# Reading a nanobody's interface with CT0611

The starting design is a 119-residue nanobody set against UPF0758 protein CT0611 from *Chlorobaculum tepidum*.

Target sequence: MNLKVKGARDVFEYMKGRIPDETKEHLFVLFLSTKNQILRHETITIGTLTASLIHPREIFKAAIRESAHSIILVHNHPSGDVQPSNADKQVTSILKKAGDLLQIELLDHVIVGNNDWFSFRDHALL

Starting nanobody: QVQLQESGGGLVQPGSSLRLSCAASGFTFSREHMFWVRQAPGKGPEWVSKINPSGSYTSYATSVKGRFSISRDNPSKTLYLQMNSLRPEDSAVYYCAKMWEWDSGTYSRGQGTQVTVSS

The two are predicted to dock like this:
């Protein structure tokens, strides 16, 4: 029933057709089971990503409500360029630290573009 | 059965060049990002370079940018790393990888090829 994911390419494939307006930046969180099945995803922000718009308390409150074992952060760059910005790195760092404290691991941050993606985990940034 | 087999490593002097190759089979090579990662003794894996499926986009770790060049040949299912101006700190086992696998906690990779740069 729920899609099992093994790595960043599976996340990229999951997000196809699930971004409401690809001309705008969206930040999503995916809530995962202990078997790395996507329980659901939730939109965090729409518009240019800044670290000040991220509330770890609200993200992890939702993760706890979902009984998520782990989370994955996903966002799109409408330009198609999937290189992480400084804001992307700051957001990742904040949520990584919060997840470590709560024992709800941030498995990866995947930036999706046209026909490409960037995985923080694949690049050893997590 | 994903199979990745690296070759082309060796013992060289600082300033030398080497070209690494990786033969791939058991998956749709042309649809995957391909990576070079390296691991020195007693250290965790270090990302080196990435190339997207078409080969139109490449990226490099800061420590190798300008010296290393990644390329791929999709018809022959082969990934390459041209390493120029080698330094002693480039010494490592170099692995060809297609992604990080969360279940295993490691890259989907080959057995590696040893590169040793001795002063």
């Amino acid at each position: 029933m729920n899609l099992k994911v093994k790595g960043a390419r599976d996340v990229f494939e999951y997000m196809k057709g699930r971004i409401p307006d690809e001309t705008k930046e969206h930040l999503f969180v995916l809530f995962l089971s202990t078997k790395n099945q996507i329980l659901r995803h939730e939109t965090i922000t729409i518009g240019t990503l800044t670290a000040s718009l991220i509330h770890p308390r609200e993200i992890f409150k939702a993760a706890i409500r979902e009984s998520a074992h782990s989370i994955i952060l996903v966002h799109n760059h409408p330009s198609g360029d999937v290189q992480p910005s400084n804001a992307d790195k700051q957001v990742t760092s904040i949520l990584k630290k919060a997840g470590d404290l709560l024992q709800i691991e941030l498995l990866d941050h995947v930036i999706v573009g046209n026909n490409d993606w960037f995985s923080f985990r694949d690049h050893a940034l997590l | 059965q994903v199979q990745l087999q690296e070759s082309g490593g060796g013992l060289v002097q600082p300033g030398s060049s080497l070209r690494l190759s990786c033969a791939a089979s058991g998956f749709t090579f042309s649809r995957e990002h391909m990576f070079w990662v390296r691991q020195a003794p007693g250290k965790g894996p270090e990302w080196v370079s990435k190339i997207n499926p078409s080969g139109s986009y490449t990226s490099y770790a800061t420590s190798v940018k300008g010296r290393f060049s990644i390329s791929r040949d999709n018809p022959s299912k082969t990934l390459y790393l041209q390493m120029n101006s080698l330094r002693p700190e480039d010494s490592a086992v170099y692995y060809c990888a297609k992604m990080w696998e969360w279940d295993s906690g490691t890259y989907s990779r080959g057995q590696g090829t040893q590169v040793t740069v001795s002063s």

Residues are numbered sequentially along each chain, not by an antibody scheme. The binder's CDR3 loop lies across target residues K4 to A8 and reaches R121 and D122. CDR1 meets the target's R9, D116, W117 and D122, CDR2 meets its Q83 and W117, and the framework rests on its H123. Every structure and binding outcome here comes from prediction rather than measurement.

## CDR3 and the target's N-terminal stretch

Binder M99 rests against target K6 and G7. Does M99Y undermine what the starting design already does well?

Yes, it is predicted to weaken binding. The variant cannot be placed reliably, so its contacts are unknown. A rigid ring may fit poorly where flexible methionine lies. The starting design remains the current lead.

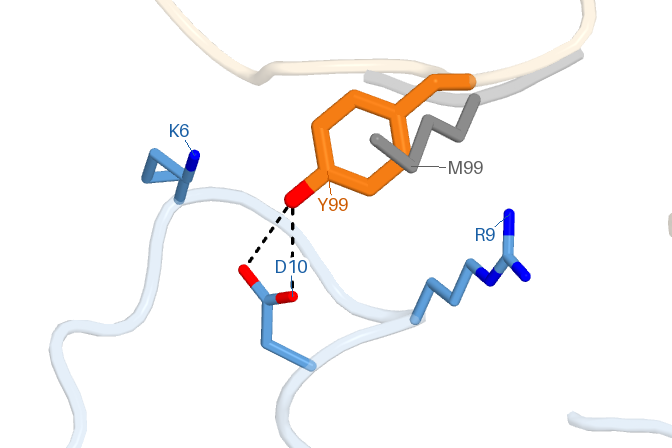
M99Y near target K6, R9 and D10, with the old binder laid onto the new pose, the old side chain gray, the new one orange and target residues blue. Each close-up shows one of several predicted models, with close polar atoms joined by dashes; a bond that most other predictions lack is treated as absent in the text.

Binder W102 nestles among target V5, K6, G7, A8, V11, I72, L107 and D108, and its backbone hydrogen-bonds to that of K6. Will W102D let the binder engage the target more strongly?

No, far less strongly in the prediction, and no dependable pose emerges. A small, charged aspartate probably cannot replace a ring in these largely nonpolar surroundings, especially beside acidic D108.

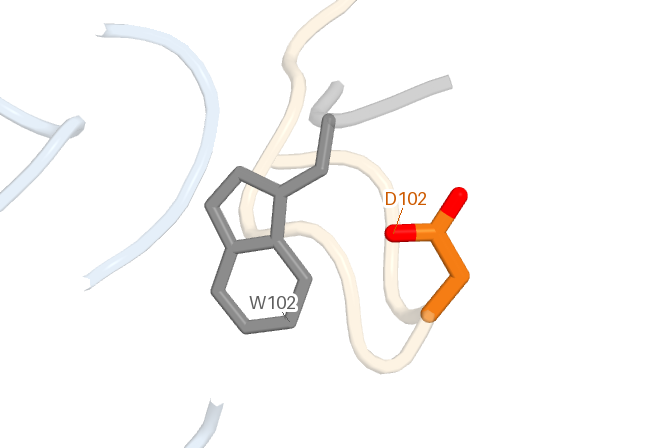
W102D, with the old binder laid onto the new pose and no target residue near enough to draw.

Phenylalanine offers the same pocket a smaller ring. With W102F, does the binder become less sticky toward the target?

No, it is predicted to be about equally sticky. F102 keeps the backbone bond and most of the packing, though not that with target A8 and V11. Elsewhere, binder H33 trades its hydrogen bond to target D116 for one to R9, and binder P45 meets target L125, while binder E32 and Y57 lose their polar links. A smaller aromatic ring appears sufficient, but the current lead is unchanged.

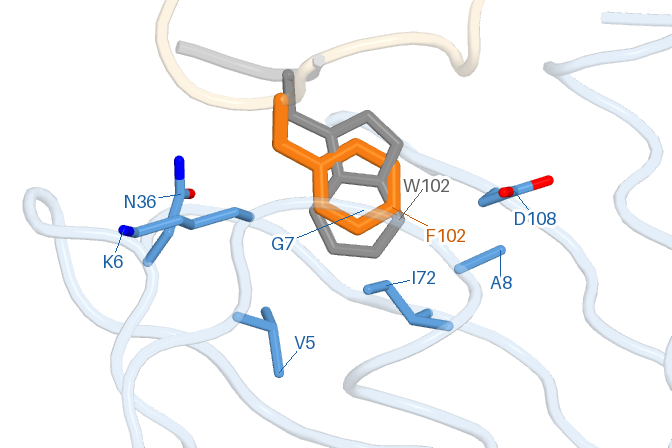
W102F among target V5, K6, G7, A8, N36, I72 and D108.

Tyrosine replaces that same tryptophan with a ring bearing a hydroxyl. Is W102Y expected to enhance or reduce affinity?

It is expected to enhance it, and becomes the current lead. Y102 makes the contacts that phenylalanine makes and adds hydrogen bonds to target D108 and the backbone of A8. Since the ring alone only keeps pace, the hydroxyl is the likely source of the gain.

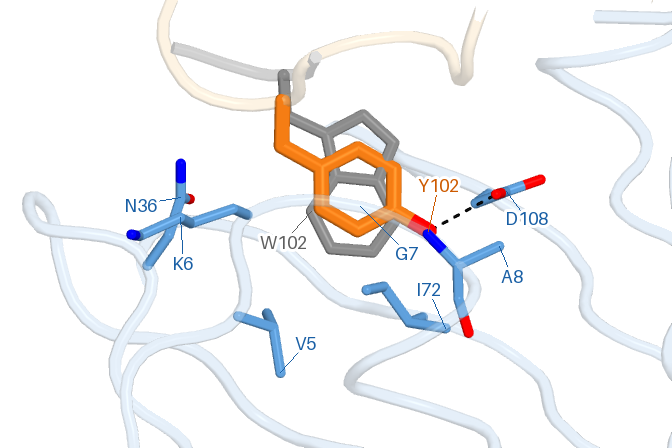
W102Y among target V5, K6, G7, A8, N36, I72 and D108.

## CDR2 beside target H123

In the current lead, binder K50 hydrogen-bonds to the backbone of target W117 and leans on H123. Is binding better after K50F, or not?

Predicted binding is far better, and the mutation is carried forward. F50 gives up the hydrogen bond and stays against H123. Lysine is costly to remove from water, so an uncharged ring may suit this spot better even without that bond.

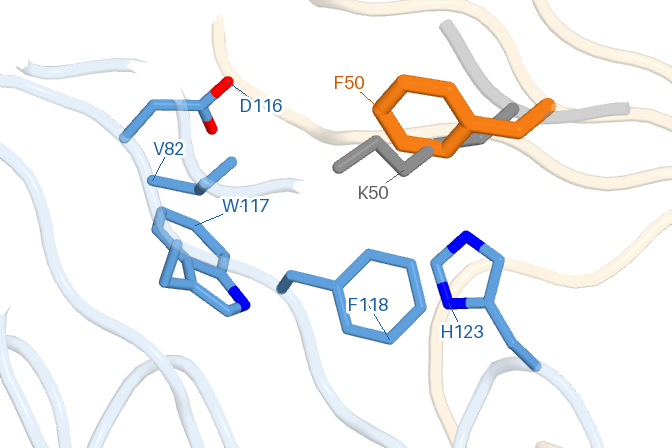
K50F beside target V82, D116, W117, F118 and H123.

## CDR3 between target K6 and D122

Binder M99 now only grazes target K6, G7 and D122, and binder E101 just reaches K6. What is the expected effect of M99Q with E101Y?

The pair is expected to diminish binding and is dropped. Both new side chains make only glancing contact, while binder D103 loses its salt bridge to target K4 and its hydrogen bond to N36. Those losses may explain the decline, but neither mutation can be blamed alone.

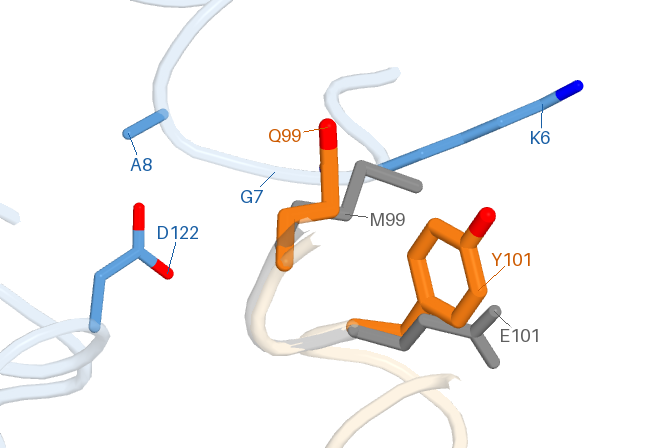
M99Q and E101Y with target K6, G7, A8 and D122.

Next to the lightly engaged M99, binder W100 lies on target R121 and D122, its backbone hydrogen-bonding to D122. Does M99K with W100Y undermine the current lead?

Yes, predicted binding falls sharply, so neither is kept. Y100 preserves the tryptophan's contacts and K99 merely brushes target K6 and D122. Binder Y107 gains hydrogen bonds to the target backbone at R121 and A124, but binder E32 loses its salt bridge to R9. A positive charge near target K6 and R9 may be unwelcome, although the smaller ring at 100 could also contribute.

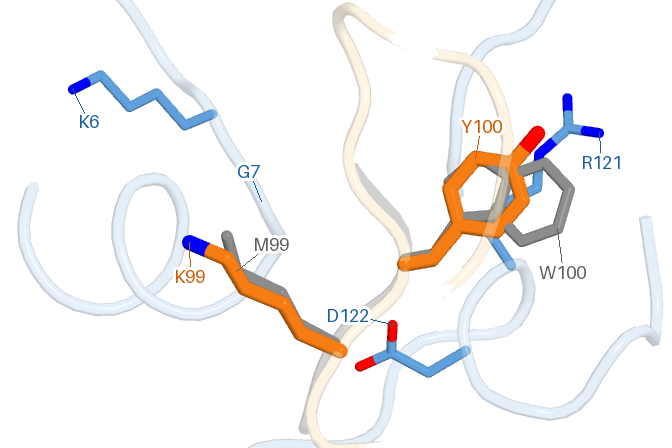
M99K and W100Y with target K6, G7, R121 and D122.

## CDR1 and its neighbors

Binder H33 hydrogen-bonds to target D116 and sits against W117. Will H33M let the binder engage more strongly?

No, the modelled grip is far weaker, and H33 stays. Methionine touches both residues but forms no hydrogen bond. Binder Y107 again gains its extra bonds, while binder E32 loses its salt bridge to R9 and binder Y57 its packing against Q83. Histidine's polar ring probably helps hold this side of the interface in place.

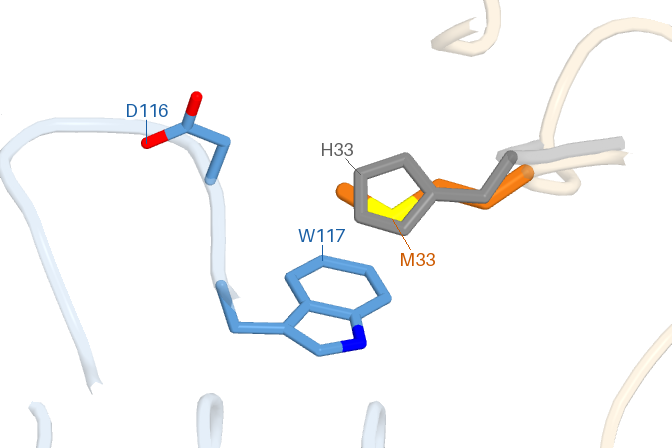
H33M beside target D116 and W117.

Binder R31 hydrogen-bonds through its backbone to target R9, while M99 still skims the surface. With R31D and M99E together, does the binder become less sticky?

No, it is predicted to become stickier, and this variant is now the current lead. D31 keeps the backbone bond, and E99 contacts target G7 and hydrogen-bonds to the backbone of R9. Added negative charge plausibly complements target K6 and R9. That would fit the poorer variants carrying tyrosine, glutamine or lysine at 99, but the credit belongs to the pair.

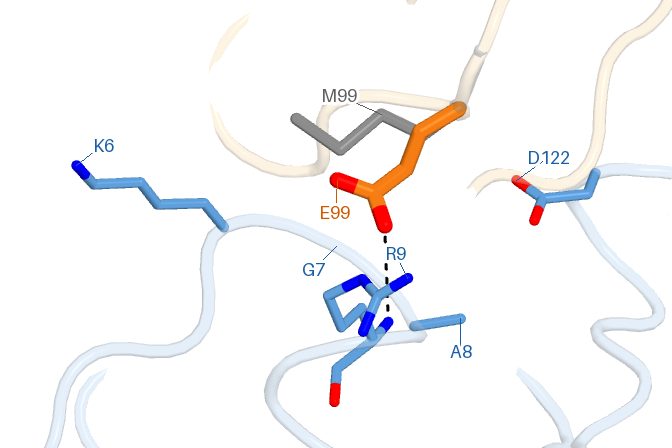
M99E with target K6, G7, A8, R9 and D122.

Binder F35 presses against target D122 and H123. Is F35Q expected to enhance or reduce affinity?

It is expected to reduce it greatly. Q35 reaches D122 but no longer H123, and new contacts from binder E32 to target R9 and binder H33 to target W117 do not compensate. A flexible amide may be a poor substitute for a flat ring.

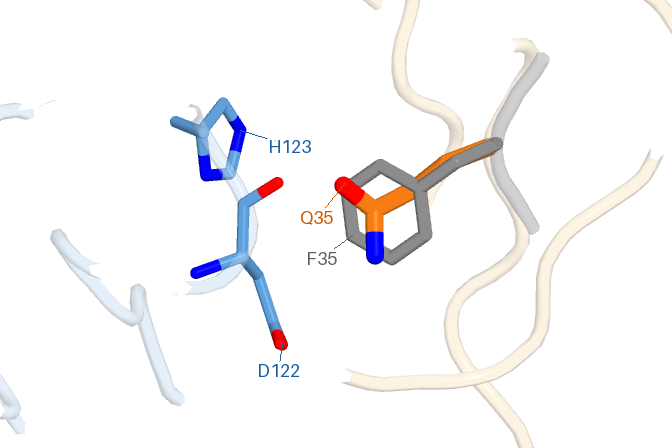
F35Q beside target D122 and H123.

Histidine puts a smaller, polar ring in place of that phenylalanine. Is binding better after F35H, or not?

It is predicted to be better, and H35 joins the current lead. It touches both D122 and H123, although binder E99 loses its packing against target G7. A polar ring may suit these polar neighbors, but the contacts alone do not explain the gain.

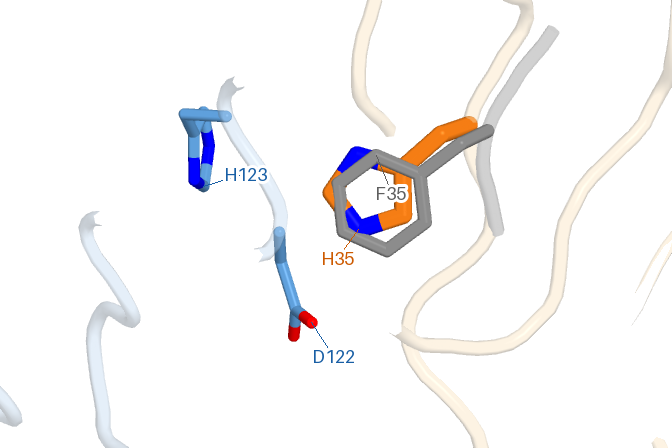
F35H beside target D122 and H123.

## Contacts around target K4 and D122

Binder D103 forms a salt bridge with target K4 and a hydrogen bond with N36. What effect is D103Y expected to have on binding?

Essentially none is expected, and D103 stays. Y103 loses both bonds and only brushes N36. Binder H33 gains a bond to the backbone of target W117 and binder W47 meets target A124, while binder H35 slips off H123. These shifts may cancel, or the aspartate's bonds may be worth little.

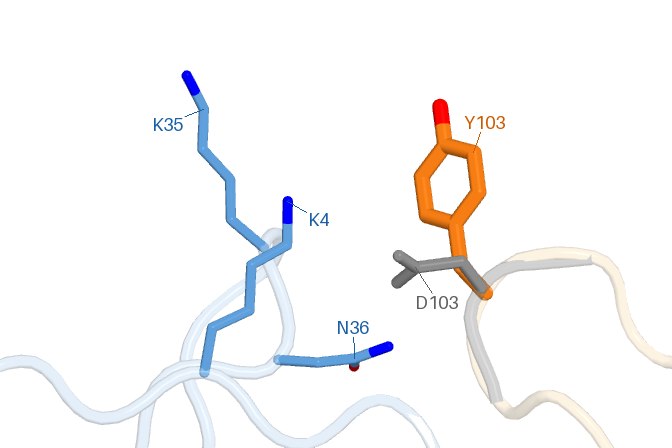
D103Y near target K4, K35 and N36.

Binder Y107 rests on target D122 and hydrogen-bonds to its backbone. Does Y107K undermine the current lead?

Yes, severely, according to the prediction. K107 keeps both contacts and even adds a salt bridge to D122. However, binder W100 loses its packing against D122 and binder H35 against H123. Binder E99 regains contact with target G7 and R9 but sits close to the like-charged D122. The new salt bridge apparently cannot repay the lost ring and disturbed neighbors.

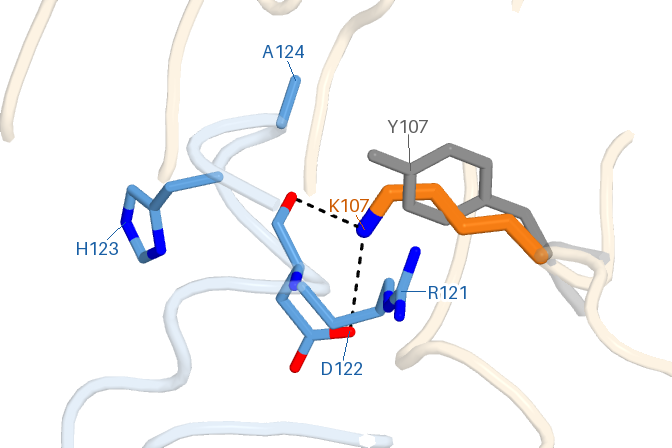
Y107K with target R121, D122, H123 and A124.

Binder H35 spans target D122 and H123 in the current lead. Will H35L let the binder engage more strongly?

No, predicted engagement is weaker. Like glutamine, leucine keeps D122 and loses H123, with binder E32 and H33 picking up contacts to target R9 and W117. Ring shape seems to matter more here than hydrophobicity. The H123 contact is unlikely to be the whole reason, since D103Y loses it without evident cost.

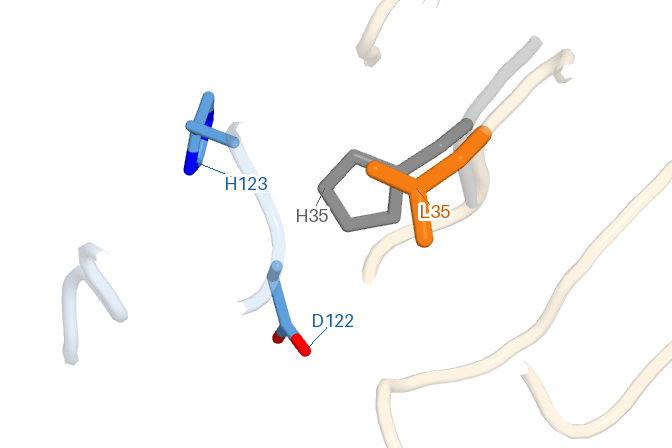
H35L beside target D122 and H123.

## The whole interface

The best design carries R31D, F35H, K50F, M99E and W102Y. It is predicted to bind far better than the start, with a confidently modelled interface.

Final nanobody: QVQLQESGGGLVQPGSSLRLSCAASGFTFSDEHMHWVRQAPGKGPEWVSFINPSGSYTSYATSVKGRFSISRDNPSKTLYLQMNSLRPEDSAVYYCAKEWEYDSGTYSRGQGTQVTVSS

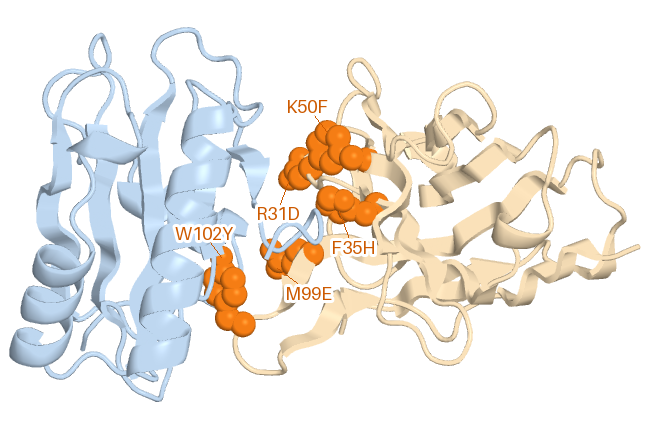
The final complex, with the target pale blue, the binder pale orange and side chains that differ from the start as orange spheres.

The predictions favor an aromatic ring at binder position 102, preferably tyrosine, which can bond to target A8 and D108. Around target D122 and H123, they favor phenylalanine at 50, histidine at 35 and tyrosine at 107, with W100 retained alongside. Histidine at 33 suits target D116 and W117. Acidic residues at 31 and 99 are favored together, although E99 has no firm contact in the final model, while position 103 tolerates either aspartate or tyrosine.

The predictions argue against aspartate at 102, lysine at 50 or 107, methionine at 33, glutamine or leucine at 35, and tyrosine at 99. On this surface, they often prefer a well-placed ring to an extra hydrogen bond or salt bridge.